An arginine near the end of a helix stands out in this site on 4-carboxymuconolactone decarboxylase from Micromonospora. Nearby, another helix gives way to a loop rich in aspartate and proline. The binder is a 92-residue minibinder. All structures and outcomes described here are model predictions, not laboratory measurements.

Target sequence: MTTEPTGTPEAGQSRLDRGRRAFNEIYGPGAADVFLQRRSGLGADLARFGLEFNFGDVNSRPGLDLARREIATLAVLIGMGGADPQIAGHTKAALRVGLTPAEIVEVVIHCVQFVGFPRAINALAVVRAALADAGVDVDDPDPPAPPLPEGN

Starting binder sequence: MKMVLLNPKIKYGGLHVKELVAPNRAILKFNDAEVEVEVLSLNRFTIRPLSEGAEVKLRGVRRDGDRISIWMLVFDKDGNFRYAKLKFKRID

Predicted starting complex, target first:
């Protein structure tokens, strides 16, 4: 699918349009277009299916907010093993959608009881590196207080 | 009444304090984004995007004695972001 090149948007949204919006909310403006561009040509349908299904059909559903979805996603990726790039990307996505660094680490800790210490410790290293790359001082143990309304 | 930034030398992932305009007022820079943080008291602060396309989202505030810590995401015009924590202390 492509969006219409110029003119007025259709009255409804396509699965791809909804997927682009949901993806960009998690990964930043223009991120969906970069994702598709990198996977153009042979195999391009897989990238399009991912945007349509994972983001357009699933992540856009109102029954669970994006922050809670990112918790679930991180837990599954940690349990799978072999998904370090995805753990790193979703750690940054979790910050964007409102999880604190402390909460993200709590997801890793929670997973130990199900995946064991070796897998969880390896995941922690990936999470800490992604947090540090995003600007978090991973040696600072101060958890944030609950957020206050803006203007406080 | 007077507040002082305790961590003026933060620099991580390209986000840094570009300028300490006053002890209680700093300009953060990340890529093309510039954001001013000013803390007037333990209970009063402002965060203001200075450059076009810059955005900031408050992620946490913690008060501990005479100190206040502020966590935020700083976004550039392209939506890239960095997490920032600034800590200030009341000195009077």
């Amino acid at each position: 699918m492509t969006t219409e090149p110029t003119g007025t948007p259709e009255a409804g949204q396509s699965r791809l349009d909804r997927g682009r919006r949901a993806f960009n909310e998690i990964y930043g403006p223009g991120a969906a277009d970069v994702f598709l561009q990198r996977r153009s040509g042979l195999g391009a349908d897989l990238a399009r299916f991912g945007l349509e299904f994972n983001f357009g059909d699933v992540n856009s559903r109102p029954g669970l907010d994006l922050a809670r979805r990112e918790i679930a996603t991180l837990a599954v990726l940690i349990g799978m093993g072999g998904a370090d790039p995805q753990i790193a990307g979703h750690t940054k996505a979790a910050l964007r959608v409102g999880l604190t660094p402390a909460e993200i680490v709590e997801v890793v800790i929670h997973c130990v009881q199900f995946v064991g210490f070796p897998r969880a410790i390896n995941a922690l290293a990936v999470v800490r590196a992604a947090l540090a790359d995003a600007g978090v001082d991973v040696d600072d143990p101060d958890p944030p207080a609950p957020p206050l309304p803006e203007g406080n | 009444m007077k507040m002082v930034l305790l961590n003026p030398k933060i620099k991580y992932g390209g986000l840094h304090v570009k300028e300490l305009v006053a002890p209680n007022r700093a300009i953060l820079k990340f890529n093309d984004a510039e954001v001013e943080v000013e803390v007037l008291s333990l209970n009063r602060f402002t965060i203001r995007p200075l450059s076009e396309g810059a955005e900031v989202k408050l992620r946490g505030v913690r008060r501990d004695g005479d100190r206040i810590s502020i966590w935020m995401l700083v976004f550039d015009k392209d939506g890239n972001f960095r997490y920032a924590k600034l800590k200030f202390k009341r000195i009077d």

At the start, the binder's Leu73, Phe75 and Phe81 gather around that arginine, target Arg96. Along binder strand 8, Tyr83 makes a backbone-to-backbone hydrogen bond with target Ala134, while Lys85 and Lys87 reach the acidic loop. Each variant is built on, and compared with, the best design so far, called the parent sequence. Swaps always refer to the binder.

## F75Y and F81S

With F75Y and F81S, the design ranks far worse. In the parent sequence, Phe75 on strand 7 rests against target Arg96, and Phe81 on strand 8 covers target Lys92, Leu95 and Arg96. The variant cannot be placed reliably on the target, so its contacts are unknown. Losing the Phe81 ring is a plausible cause, but the swaps are not tested separately. Neither is kept.

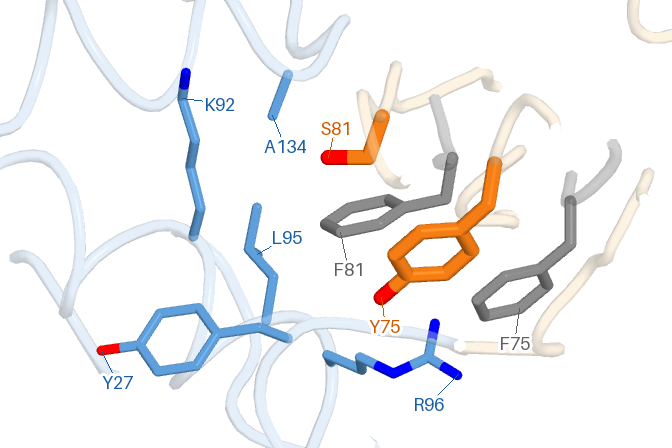
F81S and F75Y, with old side chains in gray, new ones in orange and target residues, including Lys92, Leu95 and Arg96, in blue. Here and below, any dashes link polar atoms that lie close in one sampled model; the text goes by what most predictions agree on, which may be fewer bonds.

## Y12R and R62Y

Together, Y12R and R62Y are predicted to improve binding. In a binder loop, Arg12 keeps the tyrosine's contact with target Gly135 and adds a salt bridge to Asp137. On strand 6, Tyr62 lies against target Pro143, as the arginine did. Elsewhere, binder Lys87 switches from target Asp142 to Asp140, and binder Tyr83 and Lys85 gain hydrogen bonds to the same loop. A better match to this acidic stretch may explain the gain. Both swaps enter the parent sequence.

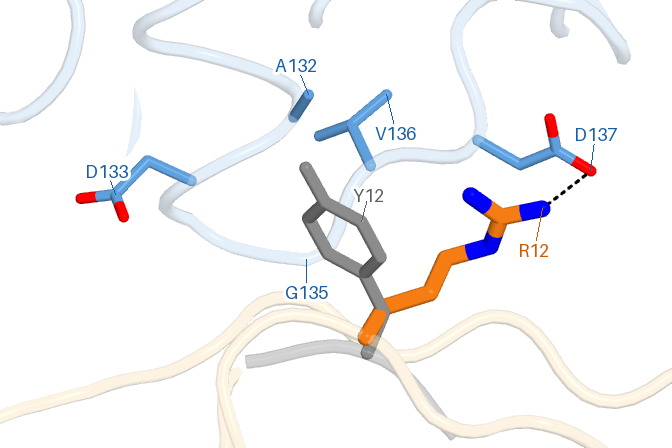
Y12R beside target Gly135, Val136 and Asp137.

## N80D

N80D leaves predicted affinity about the same. Asn80 on strand 8 only grazes target Arg96, and the aspartate makes no lasting contact despite its complementary charge. The parent sequence keeps asparagine.

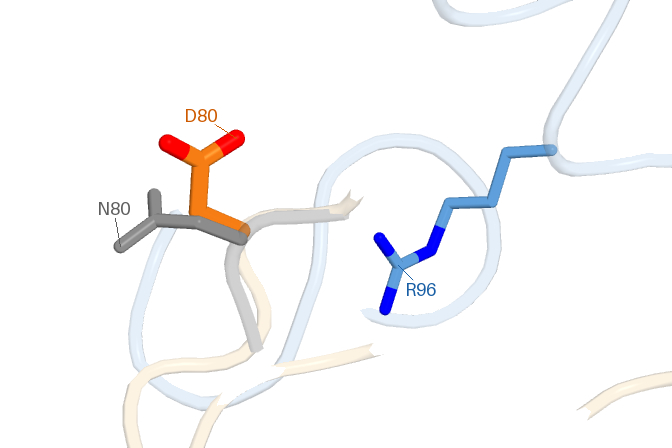
N80D near target Arg96.

## R12F and W71E

The variant with R12F and W71E is inferior by the score. Phe12 touches target Ala132, Gly135 and Val136 but gives up the Asp137 salt bridge. On strand 7, Trp71 lies against target Asp142, Pro143 and Pro146, whereas Glu71 merely brushes Thr100 and Pro101, and the binder shifts. Both swaps make the binder more negative near an acidic loop, which is probably unfavorable. They are dropped.

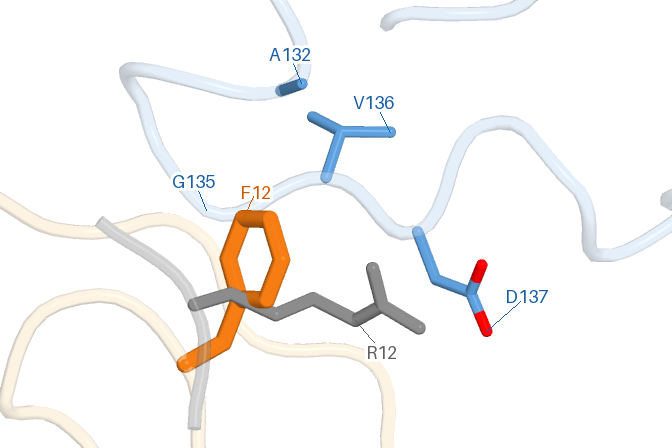
R12F with target Ala132, Gly135, Val136 and Asp137.

## R59N, W71H and R82W

With R59N, W71H and R82W, predicted affinity rises sharply. On strand 6, Arg59 hydrogen-bonds to the backbone of target Arg96; the shorter Asn59 bonds to that of Leu99 and touches Thr100. His71 trades the tryptophan's broad contact for a hydrogen bond to target Asp142. On strand 8, Trp82 loses the arginine's bond to the target Asp133 backbone but spreads over Asp133, Ala134 and Gly135.

The binder also repositions, with its Lys57 bonding to the target Arg96 backbone and its Ser69 to target Asp142. Smaller polar side chains at 59 and 71 may permit a better fit, though no swap is isolated here. All three are carried forward.

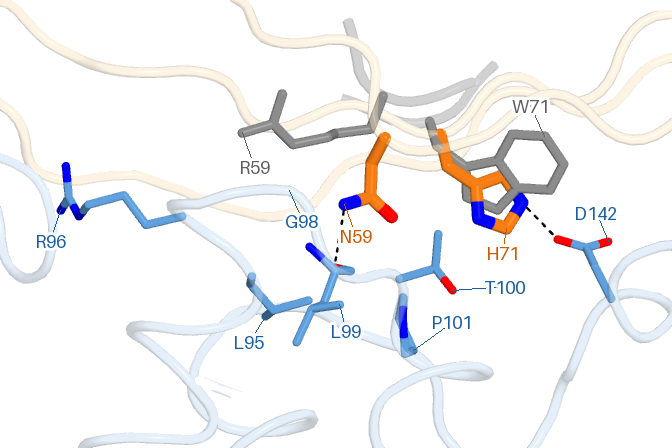
R59N and W71H with target Arg96, Leu99, Thr100 and Asp142.

## H71V and D78I

H71V with D78I is predicted to impair binding. Valine cannot form the histidine's hydrogen bond to target Asp142 and hardly reaches it, and binder Ser69 loses its bond there too. Binder loop position 78 only skims target Pro29 with either side chain, so position 71 is the likelier cause. The parent sequence stands.

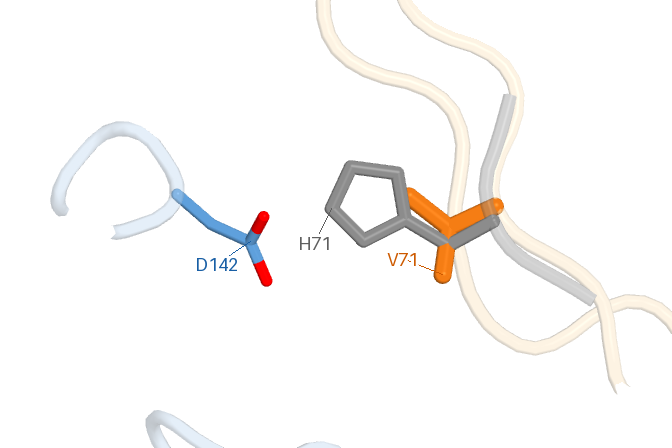
H71V next to target Asp142.

## H71N

H71N ranks better and joins the parent sequence. Asn71 retains the hydrogen bond to target Asp142 without the histidine ring pressing against it. Binder Ser69 loses its bond to that aspartate, and binder Tyr83 its contact with target Leu95. A compact hydrogen-bond donor seems to suit this spot, although no new contact accounts for the gain.

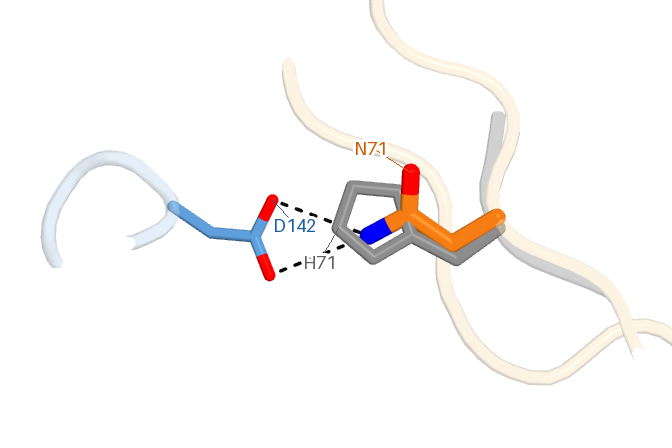
H71N next to target Asp142.

## W82R

W82R makes no appreciable difference to the ranking. Where the tryptophan spans target Asp133 to Gly135, Arg82 touches only Ala134, while binder Arg12 picks up contacts with target Gly135 and Val136. Trp82 stays, but this reversal suggests that the earlier triple swap owes more to positions 59 and 71.

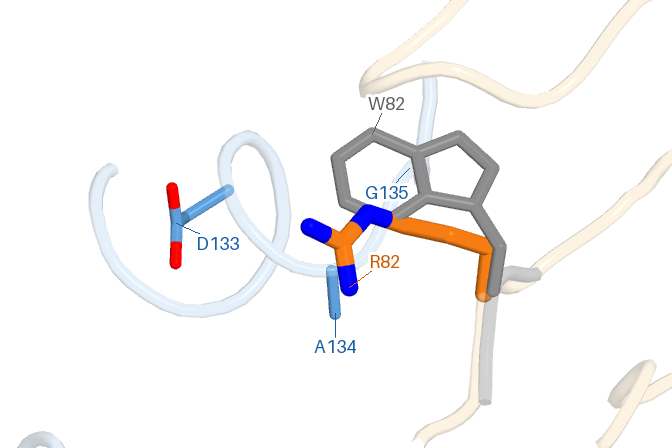
W82R alongside target Asp133, Ala134 and Gly135.

## K85Q

With K85Q, predicted affinity falls steeply. Lys85 forms salt bridges with target Asp140 and Asp142 and hydrogen-bonds to the Asp140 backbone. The shorter, neutral glutamine makes only glancing contact with these residues and Asp137. As the only swap, it points directly to position 85, most likely to the positive charge held between the aspartates. Lysine is retained.

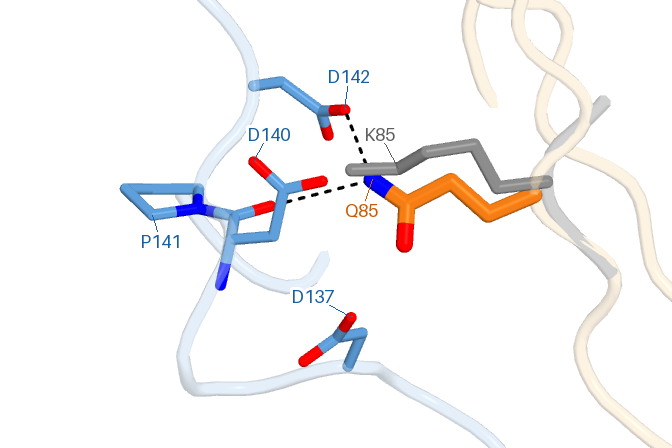
K85Q among target Asp137, Asp140, Pro141 and Asp142.

## R12S and W82R

R12S combined with W82R ranks about level with the parent sequence, which stays unchanged. Ser12 replaces the salt bridge to target Asp137 with a hydrogen bond to the Gly135 backbone, and Arg82 again contacts only target Ala134. The salt bridge therefore appears dispensable, at least when another polar contact takes its place.

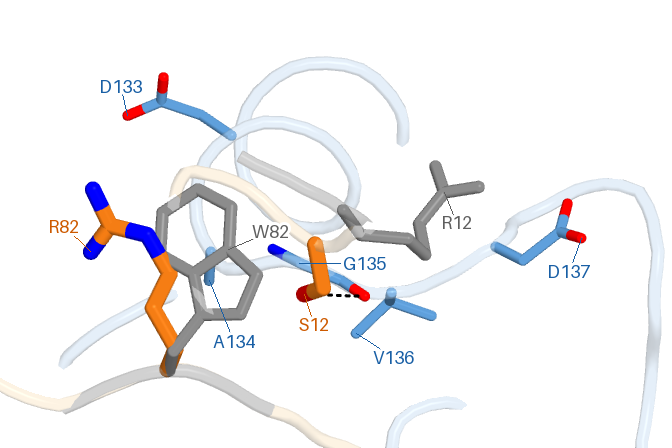
W82R and R12S along target Asp133 to Asp137.

## N71W and K87R

The N71W and K87R variant is far inferior by the score. Trp71 leans on target Asp142 and Ala145 without the asparagine's hydrogen bond. The binder moves, and its Tyr62 loses contact with target Asp142. Arg87 preserves the lysine's salt bridge to target Asp140, so bulk and lost bonding at 71 are the more plausible cause, though K87R cannot be cleared. Neither swap is adopted.

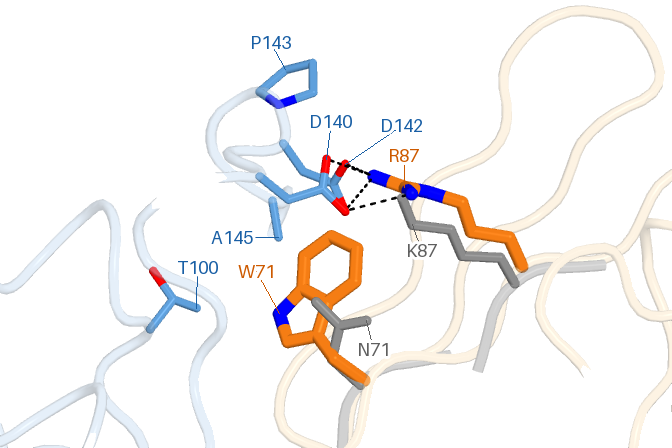
N71W and K87R with target Asp140, Asp142 and Ala145.

## R12L, Y62R and N71E

R12L, Y62R and N71E are predicted to impair binding severely. Leu12 lies along target Gly135 to Asp137 with no salt bridge. Arg62 contacts target Pro143 and Ala145, where the tyrosine covers Asp142 and Pro143. Glu71 loses the bond to target Asp142 and scarcely meets Thr100 and Pro101, while binder Lys85 loses its bond to the target Asp140 backbone. Repulsion from Asp142 would fit both Glu71 variants, but each includes other swaps. The parent sequence is unchanged.

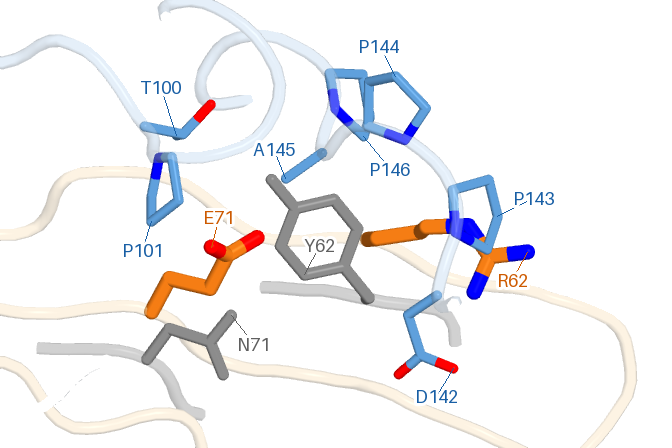
Y62R and N71E with target Thr100, Pro101 and Asp142 to Pro146.

## W82H, Y83W and K85L

Making W82H, Y83W and K85L on strand 8 gives a design that ranks far worse and is set aside. No dependable bound structure emerges. In the parent sequence, Trp82 covers target Asp133 to Gly135, Tyr83 nestles against target Pro101, Gly135 and Val136, and Lys85 pairs with the aspartates. Given K85Q, losing the lysine could be enough, so little can be inferred about the other swaps.

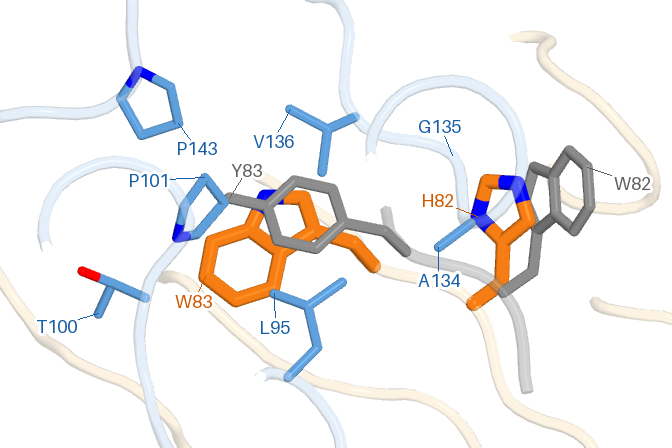
Y83W and W82H with target Pro101, Ala134, Gly135 and Val136.

## R12N, W82L and K85E

With R12N, W82L and K85E, predicted affinity falls a long way, and the binder's placement is too uncertain to read new contacts. The swaps remove the arginine paired with target Asp137, shrink the side chain over Ala134, and put a negative charge where lysine meets Asp140 and Asp142. That charge reversal is the leading suspect. None is kept.

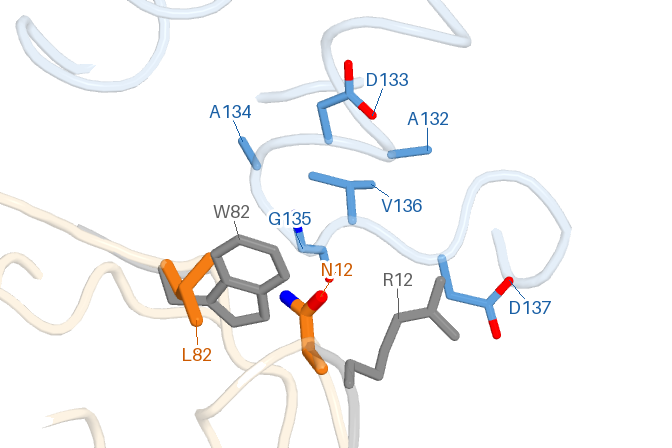
W82L and R12N, with the variant overlaid on the parent sequence's pose, beside target Ala132 to Asp137.

## K57Y and N59R

K57Y plus N59R ranks far worse. Tyr57 loses the lysine's hydrogen bond to the target Arg96 backbone and finds no stable partner. Arg59 leaves target Leu99 and Thr100, bonding instead to the backbone of Leu95 and Arg96 and touching Gly98. Lysine and asparagine together seem to match this helix end and the following loop better, although their shares cannot be separated. Both remain in the parent sequence.

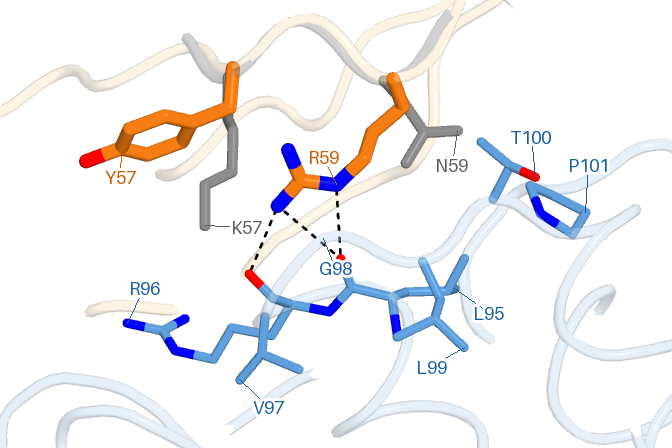
N59R and K57Y along target Leu95 to Pro101.

## What the predictions favor

The best design overall is the H71N variant, which ranks far better than the start and differs from it by Y12R, R59N, R62Y, W71N and R82W.

Final binder sequence: MKMVLLNPKIKRGGLHVKELVAPNRAILKFNDAEVEVEVLSLNRFTIRPLSEGAEVKLNGVYRDGDRISINMLVFDKDGNFWYAKLKFKRID

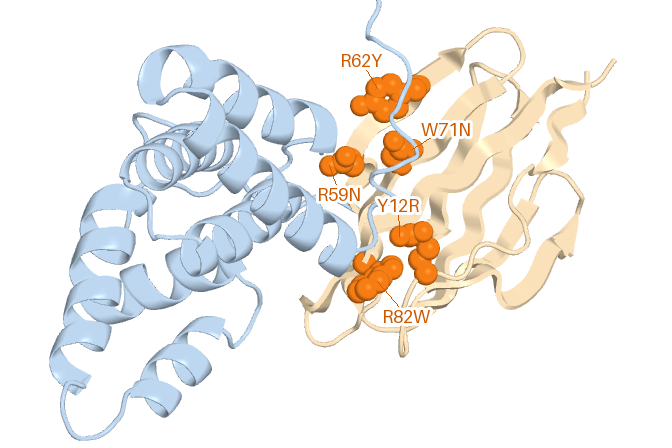
The whole final complex, with the target in pale blue, the binder in pale orange and side chains that differ from the start as orange spheres.

At the target's acidic loop, the predictions most clearly favor lysine at binder position 85, bridging Asp140 and Asp142, and a compact hydrogen-bond donor at 71, with asparagine the best tried. Binder Lys87 and Tyr62 also contact this loop, though neither is tested alone.

Around target Arg96, the favored arrangement has aromatic binder residues Phe75 and Phe81 against the side chain, with Lys57 and Asn59 bonding to the target backbone. Binder Tyr83 holds the backbone pairing with target Ala134. Support for these positions comes only from contacts and combined swaps. Binder positions 12 and 82 are more tolerant, accepting arginine or serine at the first and tryptophan or arginine at the second.

The predictions argue against removing the positive charge at 85 and, less directly, against acidic, bulky or nonpolar side chains at 71. They also disfavor the pairs F75Y with F81S and K57Y with N59R.